The target is a DUF4304 domain-containing protein from Rhizobium.

Target sequence: MSGSLNRNCRLKLLMCSYSAFSVGAALPIGLKGVEMASRQEINAAIKSNVLSKLRNQGFSGSFPHLRRIGDEVVDLVTFQFDRHGGALTIEIAKCSLSGIDGPLGHTPAKNATAHHRHPIYRKRLGDHSRSSGGSDNWFSYADRGAASVADAILTRLLDDSIWNDVSPDGSETPYRK

Starting minibinder: MTEAQRLLADPDIRKEIEDIFDYMFGAGFSYGEDPDEPDIDAVLRYFGEEALVNLYKYFKAQE

Folding the sequences together gives this model.
């Protein structure tokens, strides 16, 4: 139902009747704000629906980086948006209570993020319900409502099996100058 | 001028750093609210200049 807006709508939307998808339509002012509001809406939905549930599971920190410090390991979650809009991914990783010695240098566990780990020790999560033709490590929000995307994200994050192949081991050699 | 500024002033090194970001964080990554923020500015804001220099040296040593 909520169809994606296309670039041709921008051209003459409000000068023609509601056939704004015809060639002569100038884009309405609202189209300029739709992707910004959509990005803002997905951020709000993540904050209200996803982060609260993660915090109930013991995660702490500030969006987009959350951590759960356990007895022996730290679980790391980082939300990452596509700069070009319309999608996000989630990277998960683990580290020891000693923190991370990685490409950015040493980071204590209390400040650790999944982005501090070398990429080979991270796992990307995407929307498995929509990855029918291949490996898709993204959640698209350009073609559906923010609540639906947040629900798909939460469903993935609450599936404990996502952590099965994520190890705190395999520390990279500390950076050497 | 800081070491990070010196590295970023060289256009060939700047390009290498951008390629390193694509590998390290994923091509076109963004942390949320400003999709137009350049990748280099985002890294500097979230991790700082020392982290940027460490990252560059780490991957140069791998080659």
């Amino acid at each position: 139902m909520s169809g994606s807006l296309n670039r041709n709508c921008r051209l003459k939307l409000l000068m023609c009747s509601y056939s704004a998808f015809s060639v002569g339509a100038a884009l309405p002012i609202g189209l300029k704000g739709v992707e910004m509001a959509s990005r803002q809406e997905i951020n709000a939905a993540i904050k209200s629906n996803v982060l609260s549930k993660l915090r109930n599971q013991g995660f702490s920190g500030s969006f987009p980086h959350l951590r759960r410090i356990g007895d022996e390991v730290v679980d790391l979650v980082t939300f990452q948006f596509d700069r070009h809009g319309g999608a996000l991914t989630i990277e998960i990783a683990k580290c020891s209570l000693s923190g991370i010695d990685g490409p950015l240098g040493h980071t204590p566990a209390k400040n650790a993020t999944a982005h501090h780990r070398h990429p080979i020790y991270r796992k990307r999560l995407g929307d498995h319900s929509r990855s029918s033709g291949g490996s898709d490590n993204w959640f698209s929000y350009a073609d559906r409502g923010a609540a639906s995307v947040a629900d798909a994200i939460l469903t993935r994050l609450l599936d404990d099996s996502i952590w099965n192949d994520v190890s705190p081991d395999g520390s990279e050699t500390p950076y050497r100058k | 001028m800081t070491e990070a500024q010196r590295l970023l002033a060289d256009p060939d090194i700047r390009k290498e750093i951008e390629d390193i970001f694509d590998y390290m964080f994923g091509a076109g990554f963004s942390y949320g609210e400003d999709p137009d923020e350049p990748d280099i500015d985002a890294v500097l804001r979230y991790f700082g200049e020392e982290a940027l220099v460490n990252l560059y040296k780490y991957f140069k040593a791998q080659e």

Every structure and binding effect described here is a computational prediction, not a measurement.

Would the binder bind better or worse after G26D, which replaces a loop glycine that grazes the target's Q80 and R124? Far worse, by prediction, and the starting design remains the parent. The variant cannot be placed reliably on the target. Perhaps this loop needs glycine's flexibility or lacks room for a side chain.

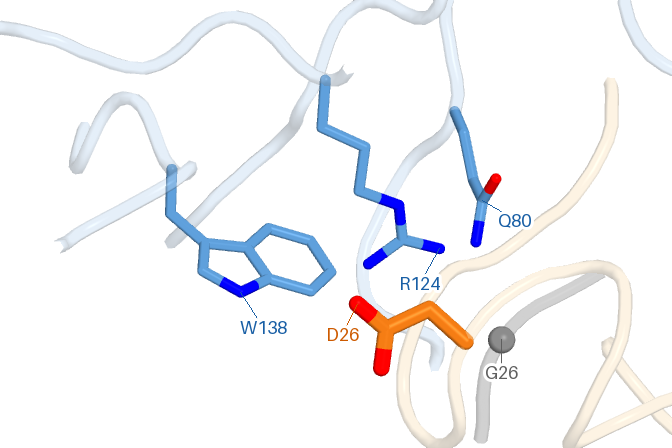
G26D laid onto the parent's pose, with the old residue in gray, the new one in orange and the target's Q80, R124 and W138 in blue. Each close-up shows one of several predicted models, with close polar atoms joined by dashes; only those that persist from model to model count as bonds in the text.

Would P38S, at a loop proline with no stable target contact, be considered an affinity-maturing change? Yes, predicted affinity improves, and this variant becomes the parent. S38 brushes the target's R83, and the binder's Y46 now rests against the target's H65. Removing the rigid proline may let the following helix settle better.

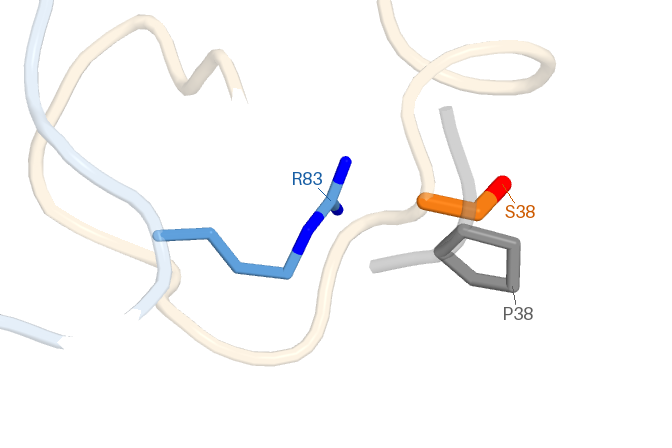
P38S beside the target's R83.

The binder's loop residue F29 lies against the target's Q80 and makes a backbone hydrogen bond to its R83. How should the F29W variant be ranked against the parent? About level in predicted binding, so it is not kept. Tryptophan still covers Q80, without the R83 bond. The binder's M24 gains the target's L104 while its Y46 loses the target's H65, so gains and losses may cancel.

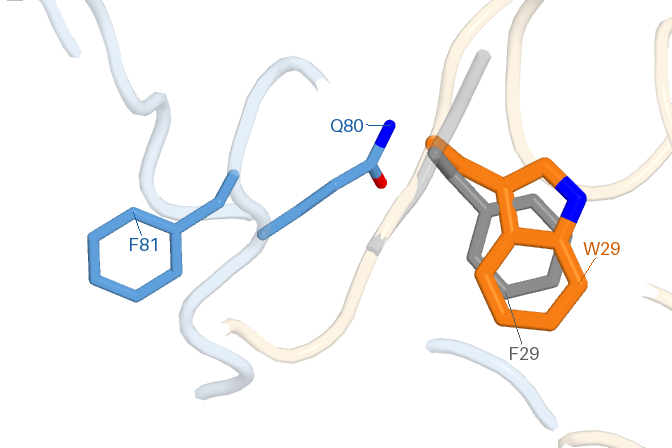
F29W with the target's Q80 and F81.

Could Y58K, which replaces a helix 4 tyrosine touching the target's P103, H118 and P174, give the binder a tighter hold? No, the modelled hold is much looser. Lysine touches the target's P103 and Y175 and hydrogen-bonds to its G102 backbone, but leaves H118, and the binder's N54 loses the target's L104. A flexible, charged chain probably cannot replace the ring's broad face.

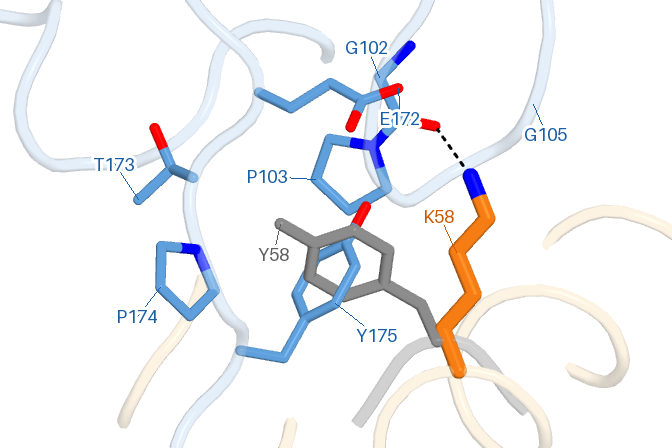
Y58K among the target's G102, P103, P174 and Y175.

Does D39Y, at a helix 3 aspartate just within reach of the target's R83, cost us anything in binding? No, predicted binding holds, though without a gain the parent stays. Tyrosine leans on R83, while the binder's F29 loses its backbone hydrogen bond to that arginine, possibly an even trade.

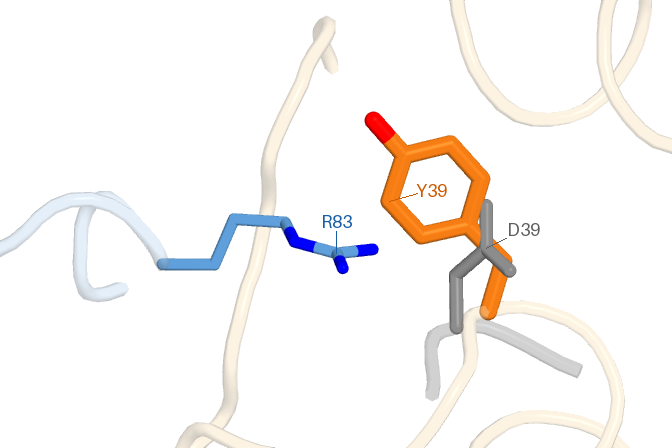
D39Y next to the target's R83.

In helix 2, the binder's F25 touches the target's H115 and makes backbone hydrogen bonds to its Q80 and R124, while A51 in helix 4 meets the target's L104. May I ask whether F25D with A51E is bad news for binding? Yes, the prediction is very bad news, with no dependable bound arrangement. Burying acids where nonpolar side chains sat is probably costly, but neither substitution is tested alone.

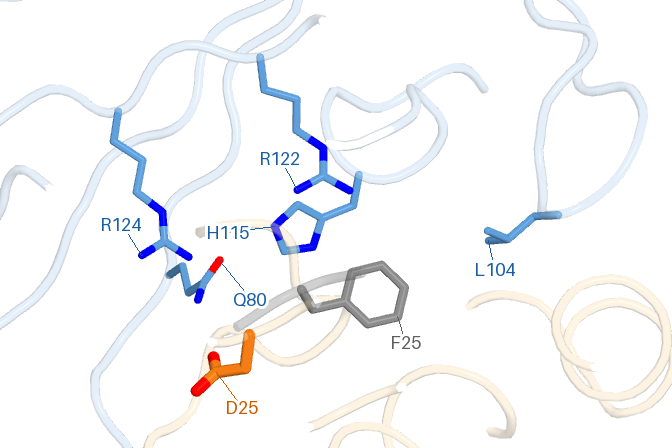
F25D laid onto the parent's pose, with the target's Q80, L104, H115, R122 and R124.

Would the binder bind better or worse after F29Q, which removes the loop's ring from beside the target's Q80? Worse, the prediction suggests. Glutamine reaches the target's Q80 and W138, but the binder's neighboring S30 stops pressing on the target's F81. An aromatic ring may support this loop better than a flexible amide.

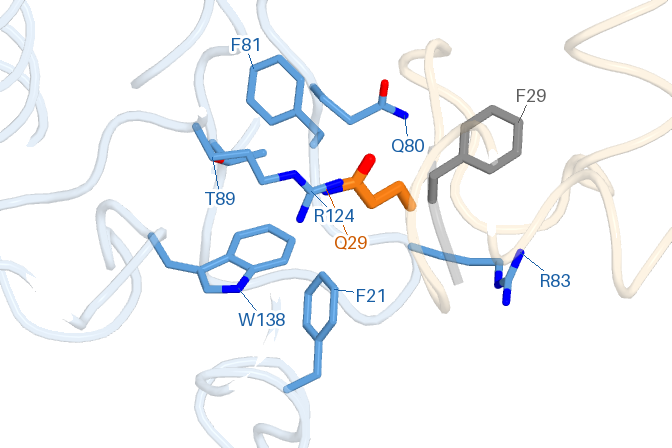
F29Q near the target's Q80, F81 and W138, with the parent laid onto the new pose.

The binder's M24, in helix 2, sits against the target's P103 and P119 and makes a backbone hydrogen bond to its R122. The binder's loop residue P35 touches the target's R39. Would M24D with P35K count as affinity maturation? No, it sharply erodes predicted affinity. Both new residues only skim the target, the binder shifts, and its Y23 leaves the target's H118 and P119. Aspartate likely suits the nonpolar prolines poorly, though P35K may share the blame.

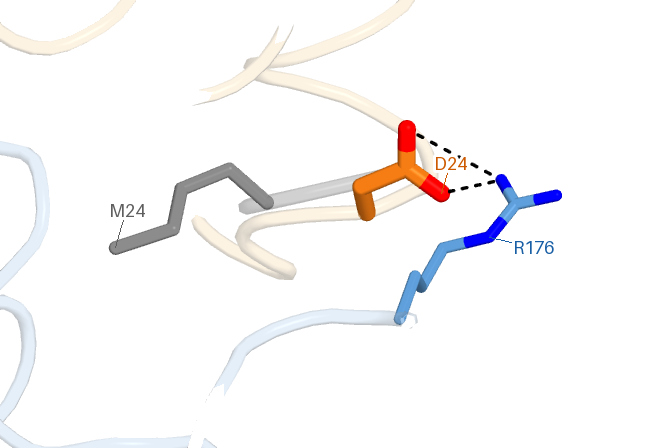
M24D near the target's R176, with the parent laid onto the new pose.

In the binder's helix 4, E50 has no lasting target contact, while L55 touches the target's P103 and L104 and shares a backbone hydrogen bond with P103. How should the variant with E50D and L55A rank against the parent? Above it in predicted binding, and both substitutions carry forward. D50 remains uninvolved and A55 keeps only the backbone bond, but the binder's M24 and F59 now reach the target's L104 and P103, respectively. The smaller alanine may let this target loop nestle closer, although this round cannot separate the two substitutions.

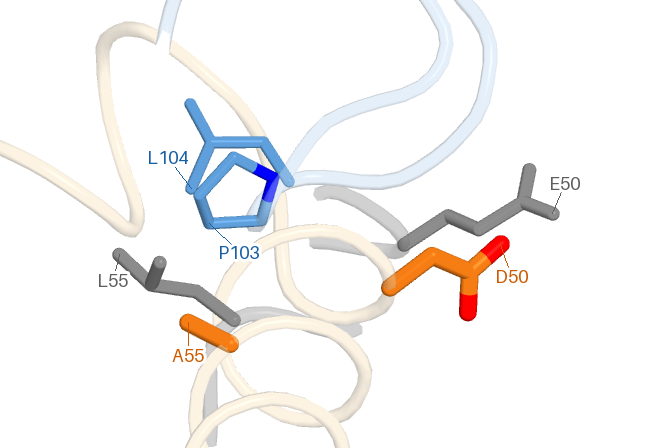
L55A and E50D, with the target's P103 and L104.

Could A55L, which restores leucine where alanine makes only that backbone bond, tighten the hold on the target? No, a looser hold is predicted. Leucine regains the target's P103 and L104, but the binder's M24 and F59 lose their new contacts. Because D50 stays in place, this round isolates the benefit of alanine: leucine seems to obstruct its neighbors.

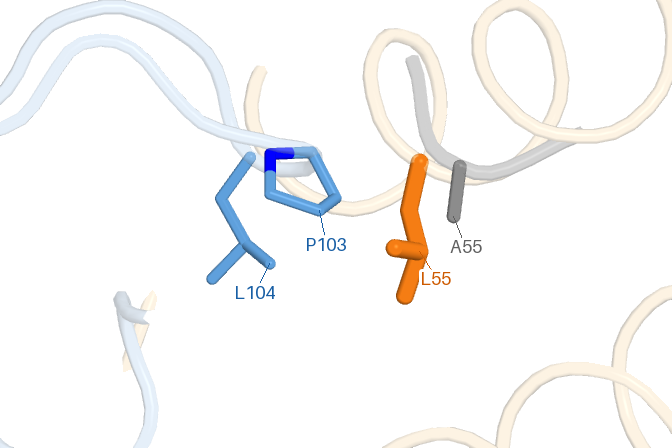
A55L beside the target's P103 and L104.

Do A51S, at the helix 4 alanine touching the target's L104, and E63Q, at the binder's free C-terminus, cost us any binding? No, computed binding is about unchanged, and the parent is retained. Serine still touches L104, presumably being small enough to fit, and Q63 finds no partner. The binder's F21 and F25 pick up the target's L104 and R122, respectively, without evident benefit.

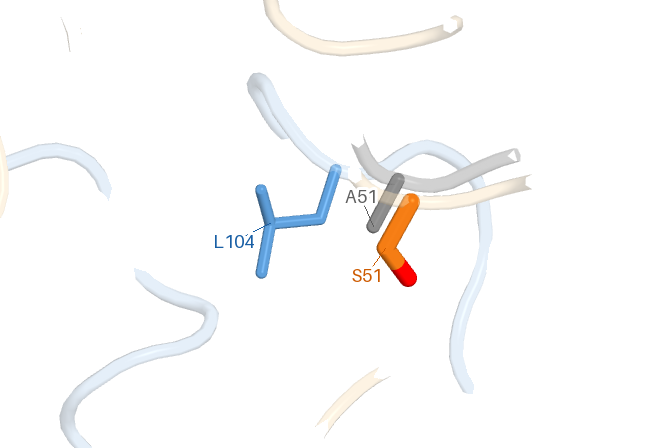
A51S beside the target's L104.

If you don't mind my asking, is R6K, at a helix 1 arginine outside the interface, bad news for binding? It is predicted to be neither good nor bad, and is not adopted. Lysine keeps the positive charge and likewise forms no lasting target contact, which probably explains the indifference.

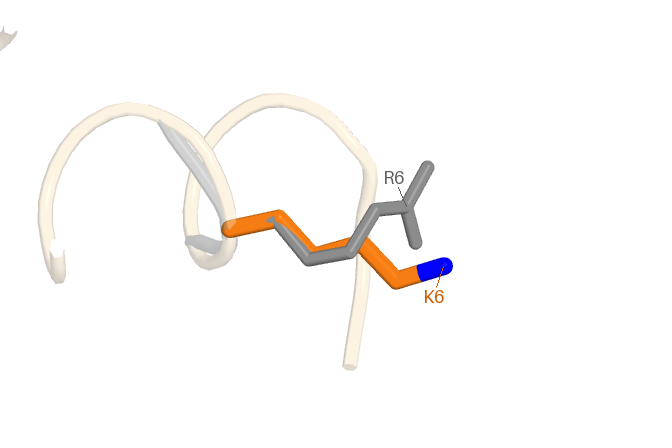
R6K with the parent laid onto the new pose and no target residue close enough to draw.

Would the current parent bind better or worse after F29W, with its loop phenylalanine still lying against the target's Q80? Better, according to the prediction, and W29 joins the parent. It keeps the Q80 contact, the binder's S30 swaps packing against the target's F81 for a hydrogen bond to its backbone, and the binder's F21 reaches the target's L104. The same substitution was neutral before E50D and L55A, so its value appears to depend on the surrounding design.

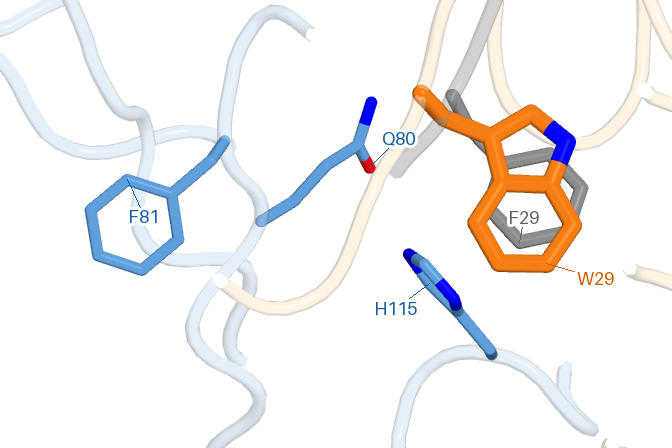
F29W with the target's Q80, F81 and H115.

The binder's D22, in helix 2, has no regular target partner, and its loop residue E33 makes a backbone hydrogen bond to the target's R39. Would D22P with E33W mature affinity? No, predicted affinity falls steeply. W33 keeps that bond and P22 stays unengaged, but the binder moves, and its F21 and Y23 lose the target's L104, H118 and P119. Proline may distort helix 2, though the bulky tryptophan could also contribute.

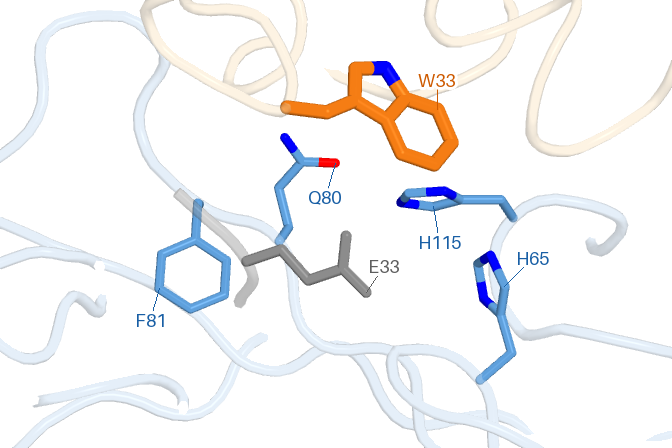
E33W with the target's H65, Q80, F81 and H115, and the parent laid onto the new pose.

The binder's W29 covers the target's Q80, and F47 in helix 3 contacts the target's L104 and H116. Where should a variant with W29Y and F47Y rank? Far below the parent in predicted binding. Y47 keeps both partners, but Y29 only grazes the target's Q80, F81 and R83, the binder shifts, and its S30 loses the added bond to F81. Either new hydroxyl might fit poorly, and the contacts do not settle which substitution is responsible.

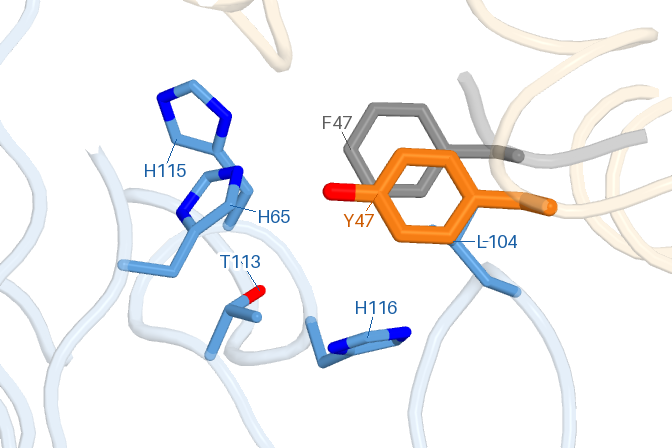
F47Y among the target's H65, L104, H115 and H116.

Could F47A, which removes that helix 3 ring from beside the target's L104 and H116, give a tighter hold? No, the expected hold is far looser. Alanine makes no consistent target contact, the binder changes position, and its S30 again loses a hydrogen bond to the target's F81. The phenyl ring probably anchors the binder's orientation.

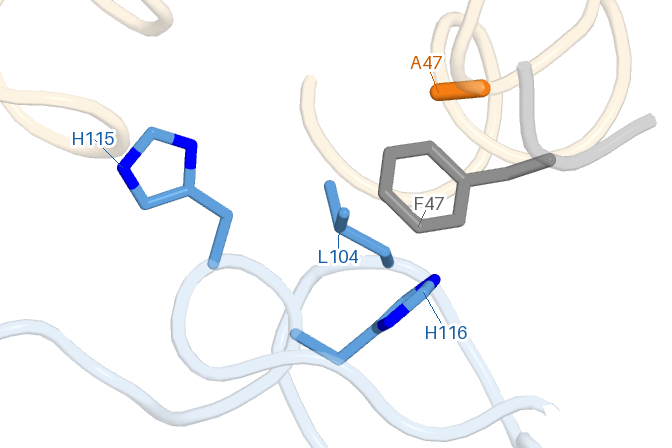
F47A with the target's L104, H115 and H116.

The best design overall carries F29W, P38S, E50D and L55A. It is predicted to bind far better than the start, with a confidently modelled interface.

Final sequence: MTEAQRLLADPDIRKEIEDIFDYMFGAGWSYGEDPDESDIDAVLRYFGEDALVNAYKYFKAQE

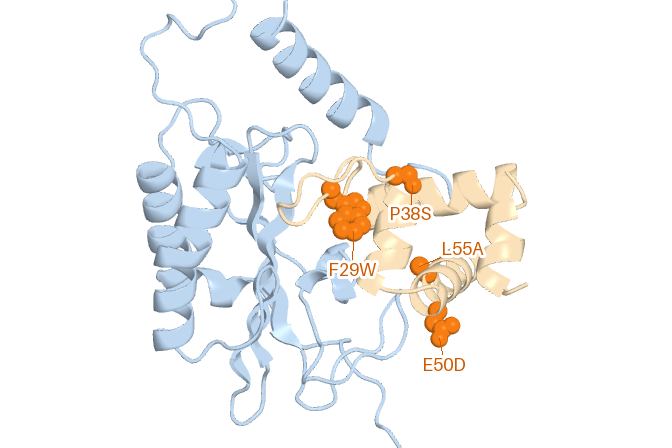
The final complex, with the target in pale blue, the binder in pale orange and side chains that differ from the start as orange spheres.

What does this target want from a binder? The predictions favor nonpolar and aromatic side chains around the target's P103, L104, H115, H116, H118 and P119, supplied chiefly by the binder's Y23, M24, F25, F47 and Y58. Alanine is preferred to leucine at binder position 55, apparently leaving room for M24 and F59. The binder loop from G28 to E33 adds backbone hydrogen bonds, including those to the target's F81 and R83, and sets Y31 against the target's P64, H65 and H115. Serine is favored over proline at binder position 38, and tryptophan at 29 once E50D and L55A are present.

The predictions disfavor aspartate at binder position 26, glutamine at 29, alanine at 47 and lysine at 58. Acids at 24, 25 or 51, proline in helix 2 and tyrosine at 29 or 47 also look risky, although each appears only alongside another substitution.